# Side-chain changes in a minibinder against an ESAT-6-like protein

The target is a bacterial ESAT-6-like protein.

Target sequence: MASGQIRMTPDTMRTRAGEYRTESENVQGVIEKMDSLLETLLTEWEGSASEAYANKFNELRPSFVAAKELIDDIATALDKTAEAVEVTDNQIASQFSM

Starting binder: SKEIEKELKKFEKEVEKLEKKFEKIKKEAEKNPAFKKLIKLIEKQFAYTEEWVKFIKEAPEELAKEDLKALKELIKLLQILVDYLEEEVEEAKQ

Modelled complex:
Amino acid sequence: MASGQIRMTPDTMRTRAGEYRTESENVQGVIEKMDSLLETLLTEWEGSASEAYANKFNELRPSFVAAKELIDDIATALDKTAEAVEVTDNQIASQFSM
Amino acid sequence: SKEIEKELKKFEKEVEKLEKKFEKIKKEAEKNPAFKKLIKLIEKQFAYTEEWVKFIKEAPEELAKEDLKALKELIKLLQILVDYLEEEVEEAKQ
Repeated sequence: MASGQIRMTPDTMRTRAGEYRTESENVQGVIEKMDSLLETLLTEWEGSASEAYANKFNELRPSFVAAKELIDDIATALDKTAEAVEVTDNQIASQFSM
Repeated sequence: SKEIEKELKKFEKEVEKLEKKFEKIKKEAEKNPAFKKLIKLIEKQFAYTEEWVKFIKEAPEELAKEDLKALKELIKLLQILVDYLEEEVEEAKQ
């Protein structure tokens, strides 16, 4: 009757948290690559079209950040749950105050 | 180019498949108010993905290639969120 037993062990929780953090880093890399690409293409692309594209990307950029932050939060929650499950003996009962 | 159009159509089918999975999960998830925020976030991401696909279709080839790469990473993230919702919904049923 341990908490967090719904198809996940502490080891599985930590592995998934790692995978989520890796994907979060990949999304951060995407954001950085897009920022760099826009700077480069502004010199090659006709000014009005490149400006419109940059404005659209800047409008959409916060949705990338929000999704990335949510995944980071889920990964943190998984790590905390894994830690709580691993605390032995009577210490599991004392975790209810955290 | 024809290569980008082909890749984009393939990507759109993958997004559609993921969205169908989400819609099935959403029917059950909506019964629990605790999932409302996550449902809305996922819906918003699908809407932004759709807007970006339209934008890619009009972009110069070099930019379209990089945008498609970016969208593929976003879809991996969205798959994680949909799978997370599915697991939480199943957990709540038990």

All structures and binding effects described here come from computation, not from experiment.

## 1. E73R

Binder E73, on helix 3, rests against target V30, close to the like charge of target E23. Changing it to arginine is predicted to be harmful, so the starting design remains the parent. R73 forms a salt bridge with E23, but the binder adopts a different pose and the V30 contact disappears. The rearrangement may cost more than the charge pair returns.

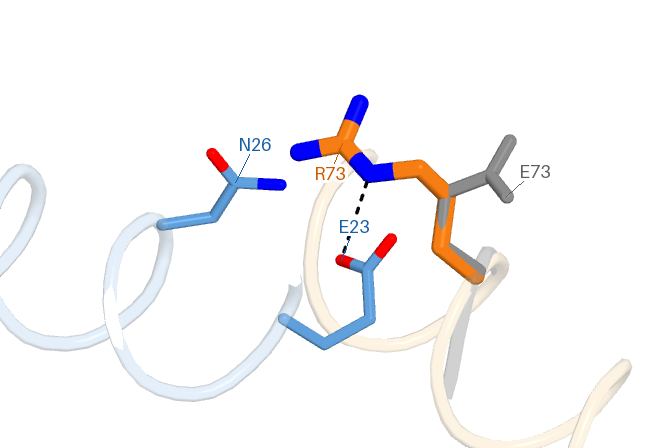
E73R near target E23 and N26, with the old binder laid onto the new pose (old side chain gray, new orange, target residues blue). Dashes in these pictures mark polar contacts in a single prediction; the description keeps to bonds found in a majority of the models.

## 2. Q45H and Y84R

Binder Q45, on helix 2, grazes target S63 and A67, while Y84, on helix 3, lies against target I74. Predicted binding is far weaker, and neither change is kept. The mutant has no reliable placement. Replacing a ring with a charge beside nonpolar I74 is a plausible cause, though the histidine could also contribute.

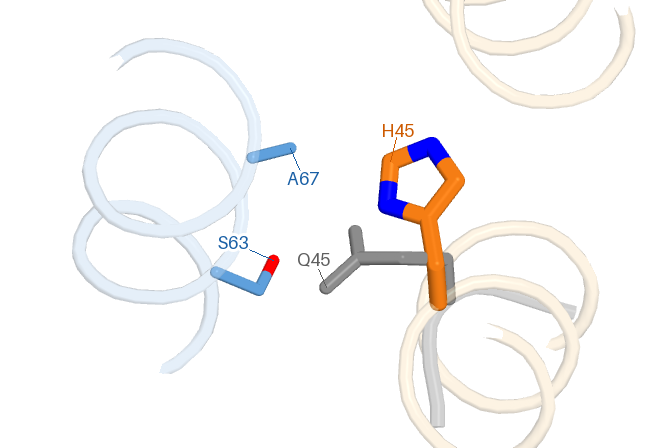
Q45H beside target S63 and A67, with the mutant laid onto the parent's pose.

## 3. L41F

Binder L41, on helix 2, touches target L70. Phenylalanine here is predicted to be very damaging and is dropped. The complex can no longer be modelled with confidence. Both residues are hydrophobic, so the likely difficulty is fitting a rigid, flat ring against this part of the target helix.

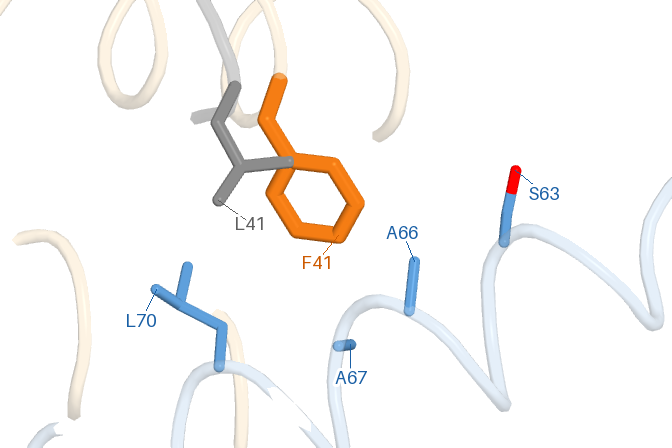
L41F with target S63, A66, A67 and L70.

## 4. P60V and L77R

Binder P60, in the loop between helices 2 and 3, contacts target W45, and binder L77 sits among target V27, A67 and I71. This mutant is expected to be a much weaker binder, and the parent stands. No dependable pose emerges. Arginine probably suits that nonpolar patch poorly, and losing proline may also loosen the loop.

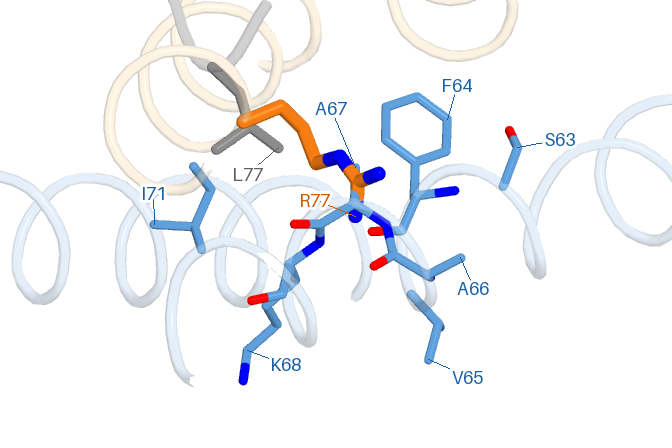
L77R near target F64, A67, K68 and I71, with the mutant laid onto the parent's pose.

## 5. L63E, A70Q and L74F

All three changes fall on binder helix 3, where L63 meets target L37, W45 and Y53, A70 meets M34, and L74 meets F64. The combination is predicted to be severely harmful and is discarded. Its binding mode is uncertain. Two polar groups and a larger ring on a hydrophobic face offer several possible causes, which cannot be separated here.

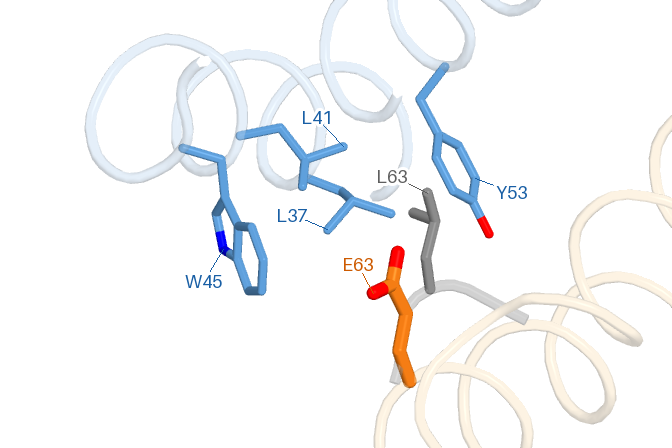
L63E among target L37, L41, W45 and Y53.

## 6. F55L, L63A and L77F

Binder F55 and L63 both touch target Y53, with L63 also reaching L37 and W45; binder L77 contacts target V27, A67 and I71. The mutant is far inferior by the score and is set aside. It finds no convincing pose although every replacement is nonpolar. Shrinking two side chains may leave gaps, while enlarging the third may cause crowding.

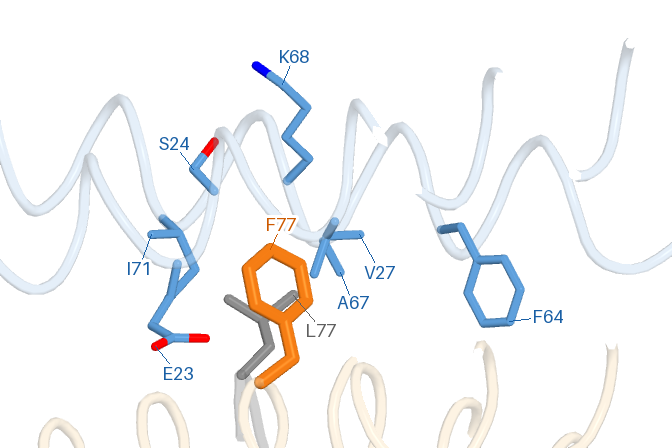
L77F with target V27, F64, A67 and I71.

## 7. E66V and D67Y

Binder E66 leans on target L37, and its neighbor D67 both touches and hydrogen-bonds to target Y53. Predicted binding becomes much weaker, so the parent is unchanged. The new contacts cannot be assigned reliably. A bulky tyrosine is unlikely to reproduce the short aspartate's hydrogen bond, and valine may be an awkward fit in the helix.

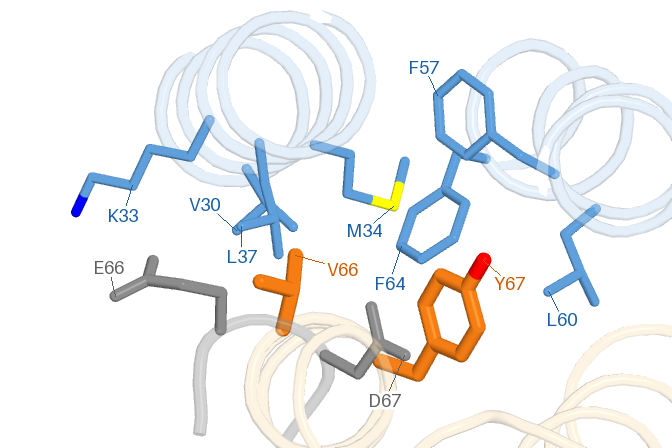
D67Y and E66V near target K33, M34, L37 and F57.

## 8. F55H, L63V and E66D

Binder F55 contacts target Y53, E66 contacts target L37, and L63 touches both of these as well as W45. Together the changes are predicted to be damaging, and none is retained. The docking is uncertain. Each replacement is shorter or more polar, which may thin the packing around L37 and Y53.

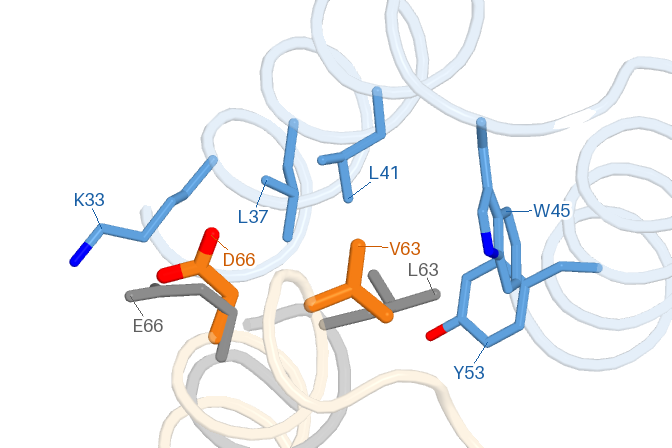
L63V and E66D near target L37, W45 and Y53, with the mutant laid onto the parent's pose.

## 9. Q45D, F55Y and K76R

Binder Q45 lightly brushes target S63 and A67, F55 rests on target Y53, and K76 lies along target E23. The mutant is expected to be a weaker binder and is not adopted. Two of the changes are conservative, yet no trustworthy pose results, leaving no contacts to explain the loss.

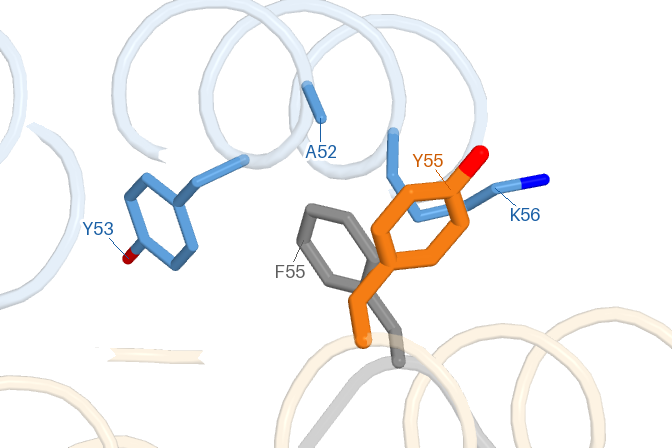
F55Y beside target A52, Y53 and K56.

## 10. L38F, L74A and E91Q

Binder L38 only just reaches target L70, L74 sits against target F64, and E91 has no consistent partner. This set is inferior by the score and is left behind. F38 now contacts target L70 and I74, Q91 grazes target M8, and binder A59 gains target Y53. A74 still touches F64, but its smaller surface may give up more than these additions supply.

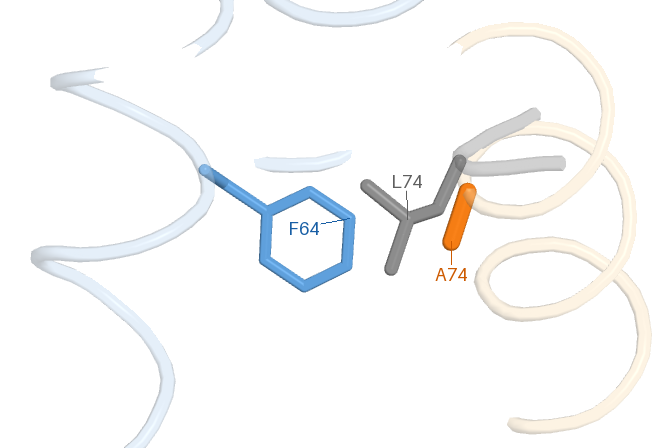
L74A next to target F64.

## 11. E73K

Lysine replaces binder E73, which contacts target V30 near the negative charge of target E23. Predicted binding is weaker, and the glutamate stays. K73 lies against E23 without a salt bridge, in an altered pose that lacks its V30 contact. Since arginine behaves similarly, a positive charge here seems to draw the binder into a less favorable arrangement.

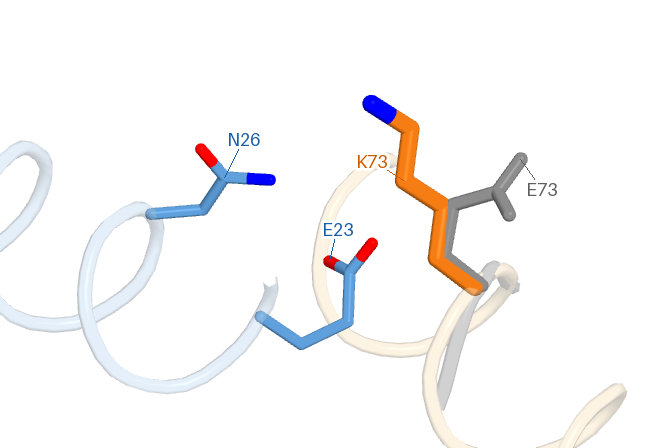
E73K near target E23 and N26, with the old binder laid onto the new pose.

## 12. L63K

Binder L63 nestles among target L37, W45 and Y53. Lysine alone at this position is predicted to be highly damaging and is rejected. The binder loses any well-defined placement, probably because this hydrophobic cluster accommodates a charge poorly. The result suggests that L63 changes contributed to the earlier combined losses.

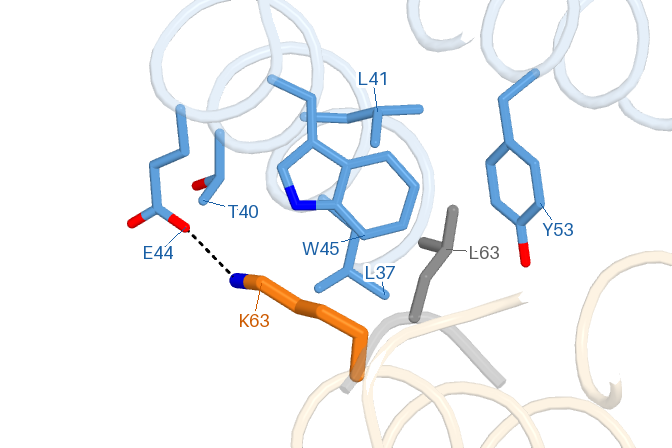
L63K with target L37, L41, E44, W45 and Y53.

## 13. E51G, L63E and I80Y

Binder E51 skims target K56, L63 occupies the target's L37, W45 and Y53 cluster, and I80 contacts target Y20, E23 and I71. The three changes are predicted to be harmful, and the starting design is still the parent. The pose is unresolved. A charge at 63 is again suspect, though glycine may destabilize helix 2 and tyrosine may crowd its site.

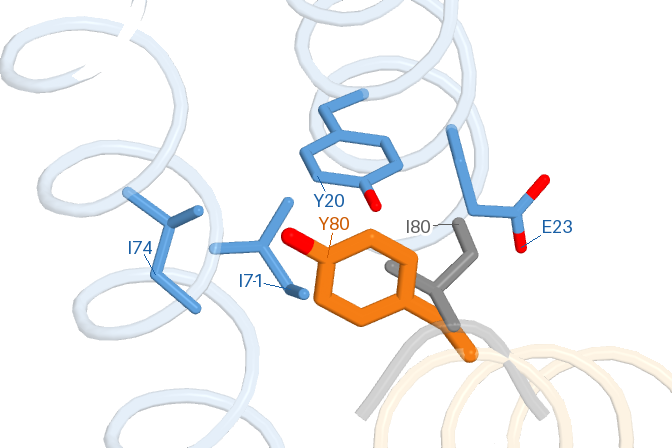
I80Y near target Y20, E23, I71 and I74, with the mutant laid onto the parent's pose.

## 14. P60I and A70W

Binder P60 touches target W45 from the loop, and A70 faces target M34. A much weaker binder is expected from this pair, which goes no further. No credible complex forms in the prediction. Tryptophan may be too large for a space that holds a methyl group, but the loss of proline could matter too.

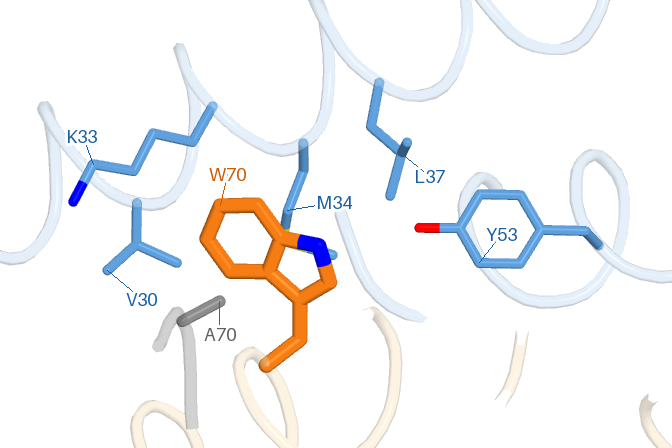
A70W with target V30, K33, M34, L37 and Y53.

## 15. E51A and W52F

On binder helix 2, E51 makes marginal contact with target K56, while W52 presses against target M34, F57 and L60. The pair is predicted to be advantageous, and this mutant becomes the parent.

The pose shifts, bringing F52 against target F64 and A51 just within reach of target L60. Binder Q45 gains firmer contact with target A67, F55 with L60, and A59 with Y53, while binder Y48 leaves L60. The smaller ring may let the helices settle together more closely, although the alanine's share is unknown.

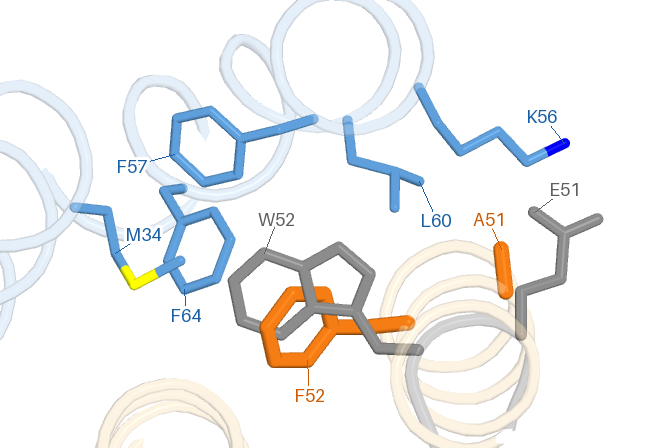
W52F and E51A with target M34, K56, F57, L60 and F64.

## 16. F52L, K69Y and E87D

In the new parent, binder F52 contacts target F64, K69 has no regular partner, and E87 forms a salt bridge with target R16. Predicted binding is weaker, so all three revert.

Neither L52 nor D87 keeps a steady target contact, presumably for lack of reach. The pose shifts, undoing the previous gains at binder Q45, F55 and A59. Y69 picks up target V30, Y48 regains target L60, and Q45 hydrogen-bonds to the backbone of target S63, but these apparently fail to compensate.

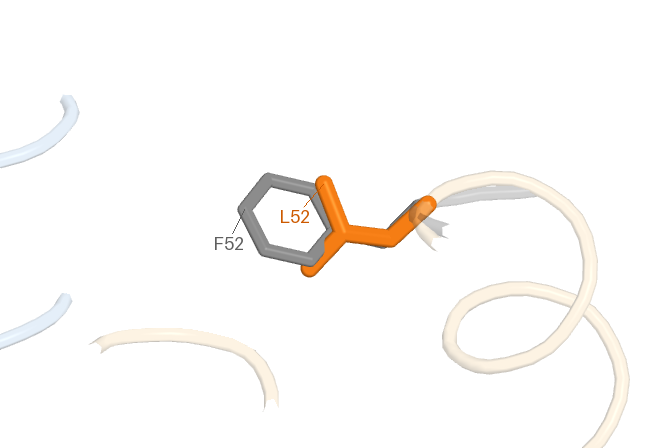
F52L, with the old binder laid onto the new pose and no target residue close enough to be drawn.

## 17. L41R, I80L and Q94N

Binder L41 touches target L70, I80 meets target Y20, E23 and I71, and the terminal Q94 has no lasting contact. The mutant is expected to be a much stronger binder and takes over as the parent.

R41 keeps the L70 contact and adds a salt bridge to target D73. Unlike a phenylalanine ring, its flexible chain can plausibly lie along L70 while delivering a charge beyond it. L80 releases I71, keeps Y20 and E23, and makes a backbone hydrogen bond to Y20; N94 remains unengaged. Binder Y84 gains target L78, whereas binder A70 loses F64 and L77 loses V27. The new polar bonds are likely contributors, but no change is tested alone.

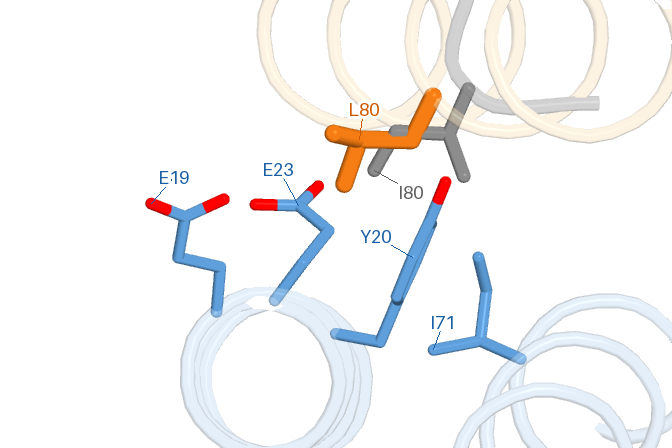
I80L among target E19, Y20, E23 and I71.

## 18. L77V

Binder L77 now rests on target A67 and I71. Shortening it to valine is predicted to be helpful, and the change is kept. V77 holds both contacts, binder A70 recovers target F64, and binder L81 loses target I71. A compact side chain may allow closer seating, consistent with the predicted losses in mutants carrying arginine or phenylalanine here.

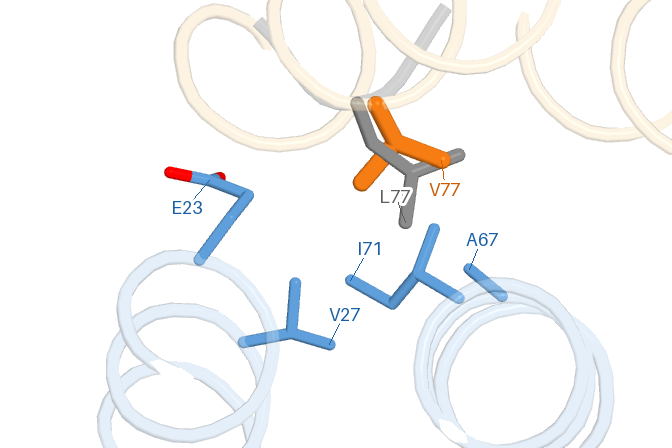
L77V with target E23, V27, A67 and I71.

## The final design and what the target favors

The best design is mutant 18, carrying L41R, E51A, W52F, L77V, I80L and Q94N. Its interface is confidently modelled, and its predicted binding is far stronger than that of the starting design.

Final binder: SKEIEKELKKFEKEVEKLEKKFEKIKKEAEKNPAFKKLIKRIEKQFAYTEAFVKFIKEAPEELAKEDLKALKELIKVLQLLVDYLEEEVEEAKN

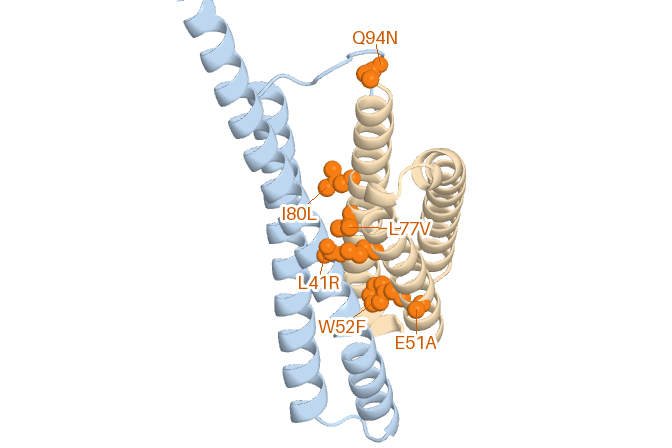
The whole final complex, with the target pale blue, the binder pale orange and side chains that differ from the start as orange spheres.

The predictions favor a well-fitted, mostly nonpolar face on binder helices 2 and 3. Binder F52, A70 and L74 surround target F64, while binder F55 spans target Y53, K56, F57 and L60. Leucine suits binder position 63, against target L41 and Y53, and compact valine suits 77, against target A67 and I71. Further along, binder L80 and Y84 cover target Y20, with Y84 also reaching I74 and L78. Of these preferences, only those at 63 and 77 rest on single changes.

Around that face, the favored design uses polar side chains that reach specific partners: binder R41 pairs with target D73, E58 with K56, and E87 with R16, while D67 hydrogen-bonds to Y53.

The clearest things to avoid are phenylalanine at binder position 41, lysine at 63, and a positive charge at 73, however inviting target E23 looks. Combined changes also argue, less firmly, against shortening or charging 63, adding bulk at 70 or 77, and replacing P60 or D67. Overall, the predictions favor modest trimming of hydrophobic side chains where the surrounding packing survives, with charges kept at the edges.